A protein surface that mixes acidic and hydrophobic side chains poses a chemical problem. A binder must cover the oily patches while giving the neighbouring carboxylates something in return for the water they lose. The site here was such a surface, on the helices of a helix-turn-helix transcriptional regulator from Acetomicrobium, and the binder was a 124-residue nanobody. All structures and binding effects described here came from computation, not from experiment.

Target sequence: MAKVGSRFKKIFKEAQQHPAYWMEDLRLQFLEGISAIMESQGITQKELADRMAVSEAYISRVFNDNVEKNFTLNTLVELSKAVNAEVKIIVTPQKSKGV

Starting nanobody: QVQLVESGGGLVQAGGSLRLSCAASRRTSSIRAMAWFRQAPGKEREFVAKIYLLSGITTYGDSVKGRFTISRDNAEYLVYLQMDSLKPEDTAVYYCAAARSVLVGNSPESFDYWGQGTQVTVSS

Computed backbone of the complex, before any changes:
Amino acid sequence: MAKVGSRFKKIFKEAQQHPAYWMEDLRLQFLEGISAIMESQGITQKELADRMAVSEAYISRVFNDNVEKNFTLNTLVELSKAVNAEVKIIVTPQKSKGV
Amino acid sequence: QVQLVESGGGLVQAGGSLRLSCAASRRTSSIRAMAWFRQAPGKEREFVAKIYLLSGITTYGDSVKGRFTISRDNAEYLVYLQMDSLKPEDTAVYYCAAARSVLVGNSPESFDYWGQGTQVTVSS
């Protein structure tokens, strides 16, 4: 009783369980928040780079590119400090929908 | 190449409402923010509203705050502009724009893709 549909369903479930998928989602949500704060406070990319004592190229890579593989808690904290923001992390149990 | 297609423009009486929509011609996970701009004859493009696609954070131009609402569809790659309490001053060509970076401001130069525009005319 071999099922082609069962193998296909397993492949989809495995892709969604990959840590890299959810890591990128978290990174982008945080960076969206930082970008929104920069806009509201009139902080430019150049000003952010100056506050962090880094290049504008570094800032561009943090927001857009492969440097996200090394996106650390330290980078998160330094970005938050540069825009005078606080970060709160909430962890919710992964479980089936309750009623 | 991503193409943006606006729809929902038209003629409406002052005090009325209109809903614009913007769809990408193909799916792409690289779009991080979408926005609406408008341009009246003889004027520069004006920022109307922006939405960040993952978080749903929105920002608005001062002239439309409280009257317009930008939102995204449950389906990815669809963005709406609900325009209420329309005034003759809202008459313009409305453009959908998209950015590949979350580091995006409210100026046209921050956006990578643009639609052809849809005309909105508010009669007095």
């Amino acid at each position: 009783m071999a099922k082609v549909g069962s193998r296909f369903k397993k492949i989809f479930k495995e892709a969604q369980q990959h840590p890299a998928y959810w890591m990128e989602d978290l990174r982008l949500q945080f960076l969206e928040g930082i970008s929104a704060i920069m806009e509201s406070q009139g902080i430019t990319q150049k000003e952010l780079a100056d506050r962090m004592a880094v290049s504008e190229a570094y800032i561009s890579r943090v927001f857009n590119d492969n440097v996200e593989k090394n996106f650390t808690l330290n980078t998160l904290v330094e970005l938050s400090k540069a825009v005078n923001a606080e970060v709160k992390i909430i962890v919710t149990p992964q479980k089936s929908k309750g009623v | 190449q991503v193409q943006l297609v606006e729809s929902g423009g038209g003629l409406v009486q002052a005090g009325g409402s209109l809903r614009l929509s913007c769809a990408a011609s193909r799916r792409t996970s690289s779009i991080r923010a979408m926005a609406w701009f408008r341009q009246a004859p003889g004027k520069e493009r004006e920022f109307v509203a922006k939405i960040y696609l993952l978080s749903g954070i929105t920002t608005y131009g001062d002239s439309v705050k409280g009257r317009f609402t930008i939102s995204r569809d449950n389906a990815e790659y669809l963005v709406y502009l609900q325009m209420d309490s329309l005034k003759p001053e809202d008459t313009a060509v409305y453009y959908c724009a998209a950015a590949r970076s979350v580091l995006v401001g409210n100026s046209p130069e921050s956006f990578d893709y643009w639609g052809q525009g849809t005309q909105v005319t508010v009669s007095s």

Residues are numbered sequentially along each chain, not by an antibody scheme. In the starting model, the binder's CDR2 lay against target L28, E32, S35, A36 and E39, while CDR3 reached across to L31, M38, Q45, F63 and N64. Each variant was built on the working design, the best one so far, and compared with it.

## Variant 1: L54V

Predicted binding after L54V, in CDR2, was better than that of the starting design. The leucine had rested on target L28 and made a backbone hydrogen bond to E32. Valine kept both and also packed against target D25, Q29 and E32. A shorter side chain can touch more of a surface, here probably because its branch near the backbone nestled closer to the helix. L54V entered the working design.

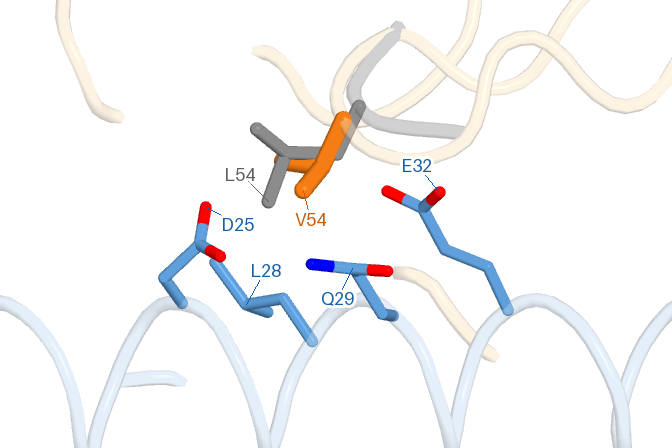
L54V, with the old side chain in gray, the new one in orange, and target D25, L28, Q29 and E32 in blue. Throughout, dashed lines are the polar contacts of just the one model drawn; the text goes by what most predictions agree on, which may be fewer bonds.

## Variant 2: S55T and I57V

Against the working design, the CDR2 pair S55T and I57V gave weaker computed binding. Threonine preserved the serine's hydrogen bonds to target E32 and its packing on Q29 and E32. The binder's I57 had only grazed target E32, G33 and A36, and valine made no lasting contact. Either crowding by threonine's extra methyl or the shortening at 57 could have been responsible. Neither mutation was kept.

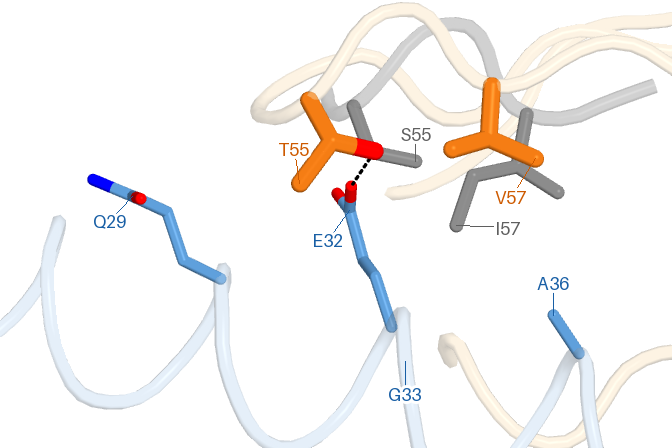
S55T and I57V beside target Q29, E32, G33 and A36.

## Variant 3: Y52F and G105T

Applied together, Y52F in CDR2 and G105T in CDR3 were predicted to benefit binding. Phenylalanine covered target E32, S35 and A36 as tyrosine had, but lacked its hydrogen bond to S35. Binder position 105 merely brushed target E39 before and after. A partly buried hydroxyl can cost more in lost hydration than its hydrogen bond repays, although this variant alone could not assign the gain to either mutation. Both were carried forward.

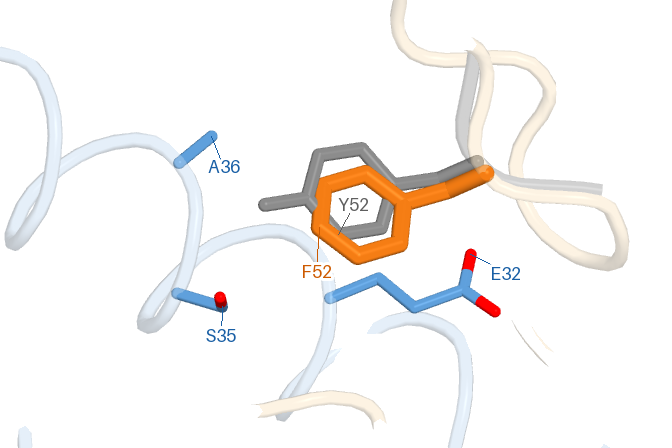
Y52F with target E32, S35 and A36.

## Variant 4: S55N

After S55N, the binder was expected to hold the target more loosely than the working design did. Asparagine retained the packing on target Q29 and E32 and the backbone hydrogen bond to E32, but traded the serine's other hydrogen bond to E32 for one to the backbone of Q29. Binder I57 also settled onto target A36. The trade was apparently a poor one, perhaps because a small hydroxyl suited the carboxylate better. Serine stayed.

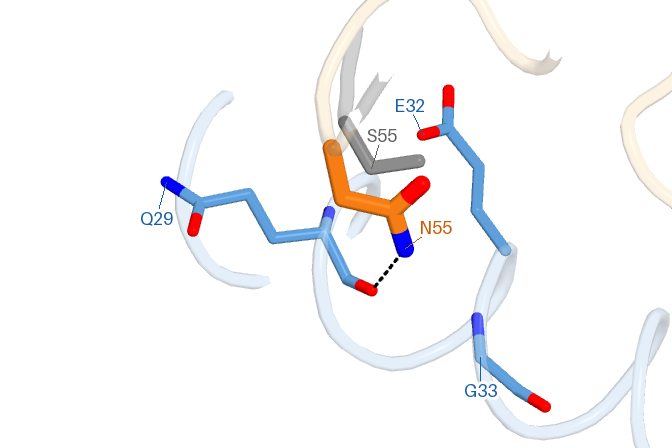
S55N near target Q29, E32 and G33.

## Variant 5: I57M and L103V

Modelled binding after I57M in CDR2 and L103V in CDR3 was far worse than that of the working design. Methionine packed on target G33 and A36, which isoleucine had hardly reached. At 103, valine still met target Q45 and F63 but lost M38. Elsewhere, binder K50 gained a salt bridge to target E39, while binder F52 and N106 lost their packing on S35 and E39, respectively. Shortening the leucine was a plausible cause, though it was not tested alone. Both mutations were dropped.

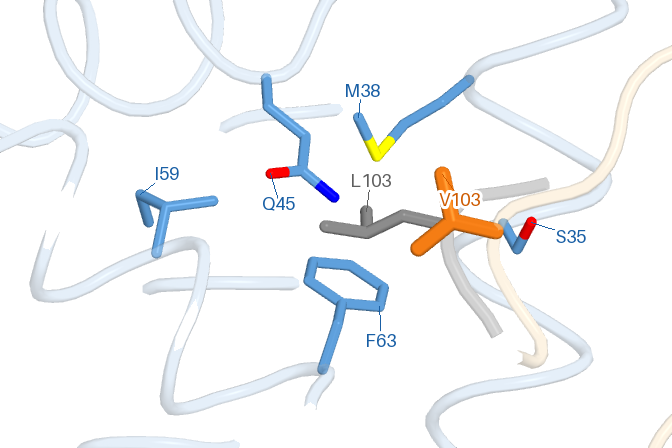
L103V among target S35, M38, Q45, I59 and F63.

## Variant 6: L53R and S101R

L53R in CDR2 with S101R in CDR3 came out about equivalent to the working design in predicted binding. Position 53 remained at the fringe of target E32. At 101, the serine's hydrogen bond to target N64 gave way to a glancing contact. Neither arginine formed a salt bridge, suggesting that positive charge near an acidic site did little without a well-placed partner. The working design was unchanged.

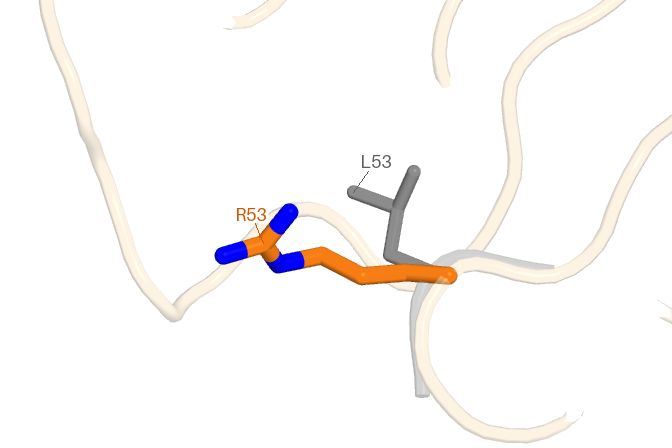
L53R, with no target residue close enough to be drawn.

## Variant 7: R32D

Applied to this binder's CDR1, R32D was predicted to be detrimental. The arginine had packed against target L28 and D65 and formed a salt bridge with D65. Aspartate lost these contacts and put a negative charge near target E32. An attraction had probably become a repulsion, and arginine was retained.

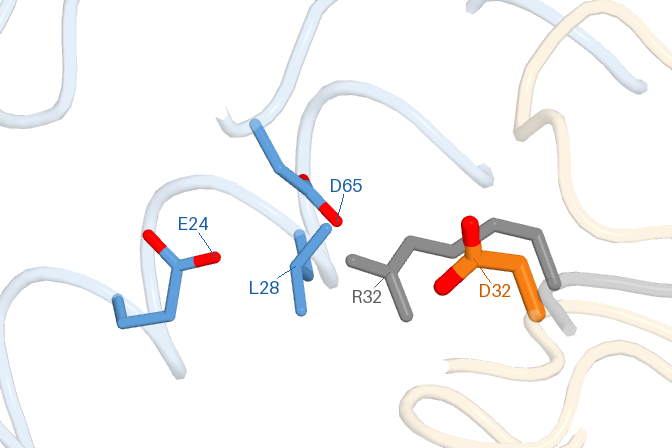
Binder mutation R32D with target E24, L28 and D65.

## Variant 8: V54L

With V54L, the modelled grip on the target was looser than the working design's. The restored leucine touched target L28 and Q29 and kept the backbone hydrogen bond to E32, but lost valine's packing against E32. This agreed with variant 1, now in a background carrying F52 and T105, and suggested that shape mattered more here than hydrophobic bulk. Valine remained.

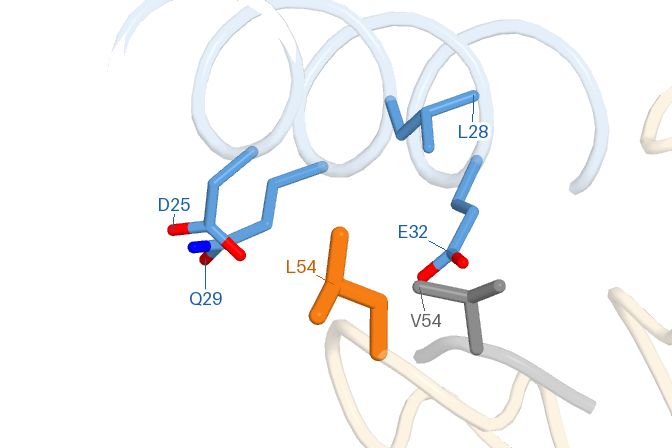
V54L against target D25, L28, Q29 and E32.

## Variant 9: F52Y and V54L

Computed binding after F52Y and V54L was far worse than that of the working design. Tyrosine regained its hydrogen bond to target S35, and leucine again lost the packing on target E32. Because the drop exceeded that for V54L alone, the tyrosine hydroxyl appeared to carry a cost of its own, which supported a role for Y52F in variant 3. Drawing a hydrogen bond in a model does not establish that it helps. Neither reversion was kept.

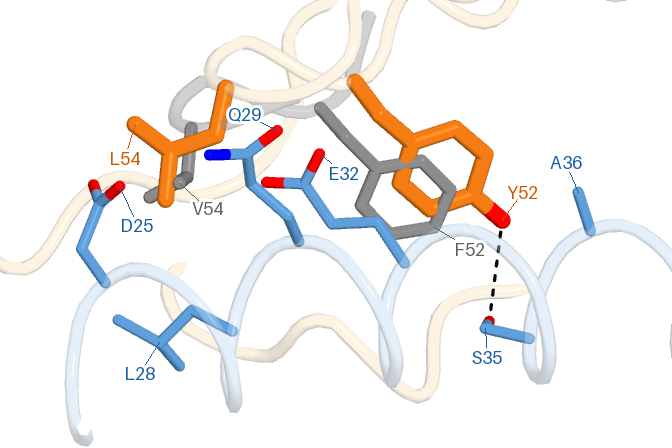
V54L and F52Y alongside target D25, L28, Q29, E32, S35 and A36.

## Variant 10: V102W

Set against the working design, V102W in CDR3 gave far weaker predicted binding. Valine had sat among target L31, E32 and F63, with its backbone hydrogen-bonded to S35. The tryptophan variant could not be placed reliably on the target, so its contacts were unknown. The indole was probably too large for the space that valine filled, and it was discarded.

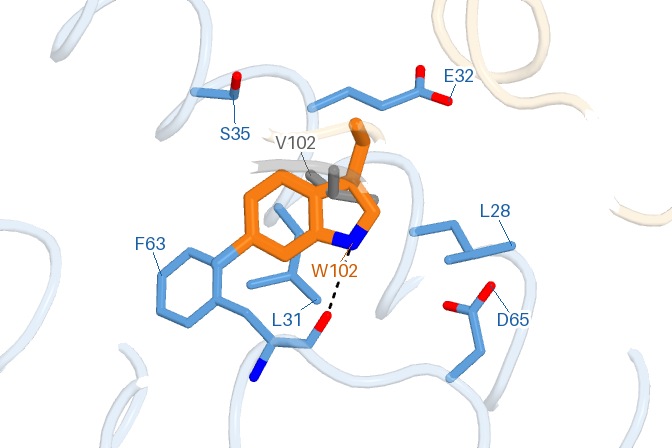
V102W with target L28, L31, E32, S35, F63 and D65.

## Variant 11: G56R

G56R, in CDR2, was predicted to be roughly neutral for binding. Glycine had made only marginal contact with target E32, and arginine did no more. The long side chain presumably stayed in solvent, where its charge offered little. Glycine was left in place.

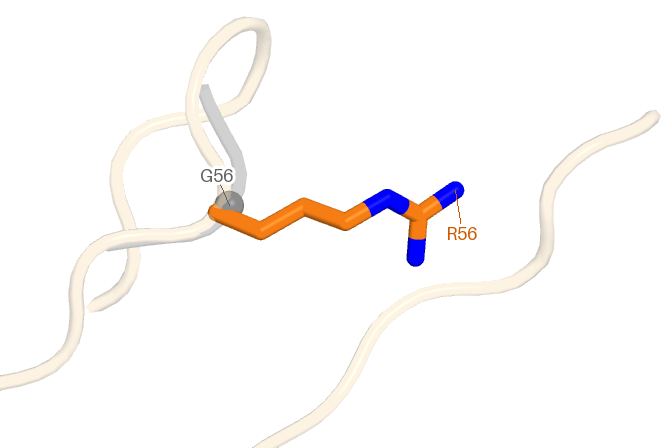
G56R, with no target residue within drawing range.

## Variant 12: N106K

After N106K in CDR3, the binder was expected to hold on about as tightly as the working design. Asparagine had packed on target E39 and hydrogen-bonded to it through both backbone and side chain. Lysine scarcely touched E39, but binder K50 formed a salt bridge with that glutamate. One interaction may have compensated for the others. The mutation was not adopted.

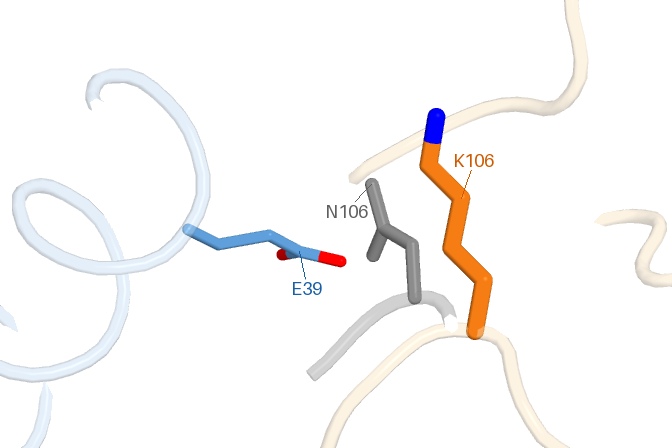
N106K beside target E39.

## Variant 13: S101Q and L103T

Predicted binding after the CDR3 mutations S101Q and L103T was far worse than that of the working design. Glutamine leaned on target N64 without the serine's hydrogen bond. Threonine made a backbone hydrogen bond to target S35 but gave up all the leucine's packing on M38, Q45 and F63. Binder N106 also lost its packing on target E39. New salt bridges, from binder K50 to target E39 and from framework E76 to target K9, did not make up the difference. As in variant 5, the likely cause was the loss of leucine's hydrophobic reach, but again it was not isolated. Both mutations were set aside.

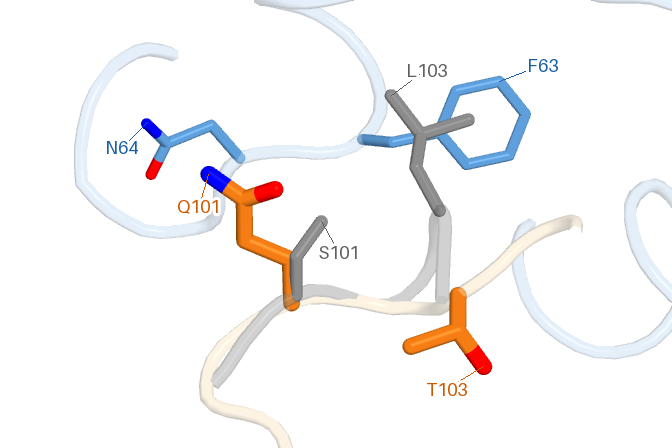
L103T and S101Q near target F63 and N64, with the old binder laid onto the new pose.

## Variant 14: S55E

Compared with the working design, S55E gave far weaker computed binding. Serine had packed on target Q29 and E32 and hydrogen-bonded to E32, whereas the glutamate variant yielded no trustworthy pose. A longer, negatively charged side chain beside that carboxylate would probably be both crowded and repelled. Serine was kept.

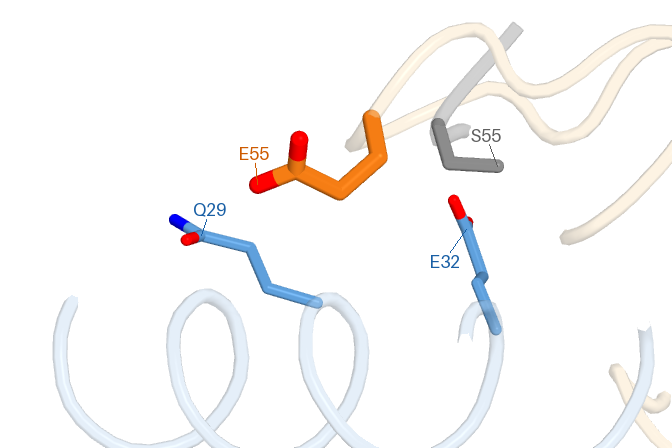
S55E with target Q29 and E32.

## Variant 15: N106S

Applied to the working design, N106S was predicted to improve binding. Serine lost the asparagine's packing on target E39 but kept the backbone and side-chain hydrogen bonds, and binder K50 gained its salt bridge to E39. The smaller residue may have let both partners engage the glutamate at once, whereas K106 had gained the bridge while losing the hydrogen bonds. N106S joined the working design.

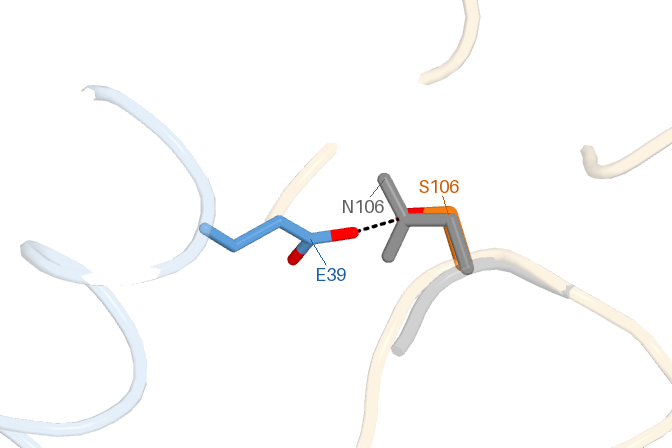
N106S at target E39, with the old binder laid onto the new pose.

## Variant 16: L53M

After L53M, the modelled hold on the target was about as tight as the working design's. Methionine, like leucine and arginine before it, only skimmed target E32, so this side chain seemed to contribute little to the interface. Leucine stayed.

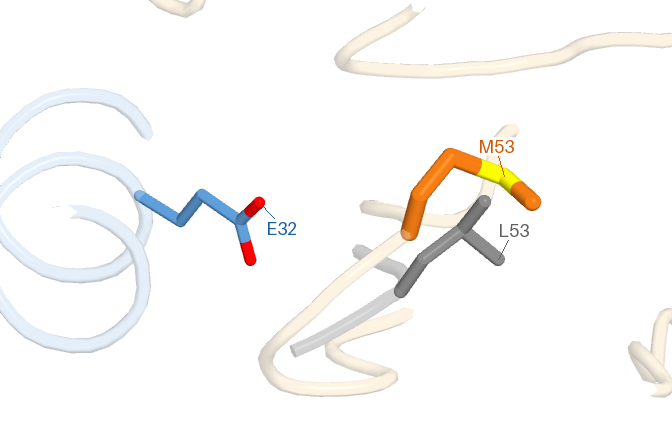
L53M near target E32.

## The resulting design

The best design overall was variant 15, carrying Y52F, L54V, G105T and N106S. Its predicted binding was far better than that of the starting nanobody, although the modelled interface was only moderately confident.

Final nanobody: QVQLVESGGGLVQAGGSLRLSCAASRRTSSIRAMAWFRQAPGKEREFVAKIFLVSGITTYGDSVKGRFTISRDNAEYLVYLQMDSLKPEDTAVYYCAAARSVLVTSSPESFDYWGQGTQVTVSS

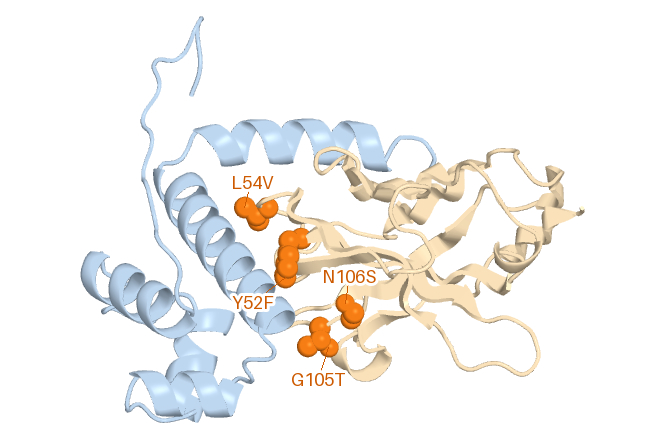
The whole final complex, with the target in pale blue, the binder in pale orange and side chains that differ from the start as orange spheres.

The predictions favored closely fitted nonpolar side chains at the heart of the binder's interface: phenylalanine at 52 over target E32, valine at 54 against D25, L28, Q29 and E32, valine at 102 beside L31 and F63, and probably a full-length leucine at 103 reaching M38, Q45 and F63. For the target's acids, they favored small hydroxyls and well-placed cations. Binder S55 bonded to E32, S106 and K50 shared E39, and R32 paired with E24 in the final model, having earlier paired with D65. That model also showed binder S101 bonded to target N64 and binder E76 to target K9, though neither contact was tested alone.

The predictions argued against acidic residues at binder positions 32 and 55, asparagine at 55, tyrosine at 52, leucine at 54, tryptophan at 102 and, less certainly, shorter residues at 103. Changes at the peripheral positions 53 and 56 made little predicted difference, and positive charge appeared useful only where it actually met a target carboxylate.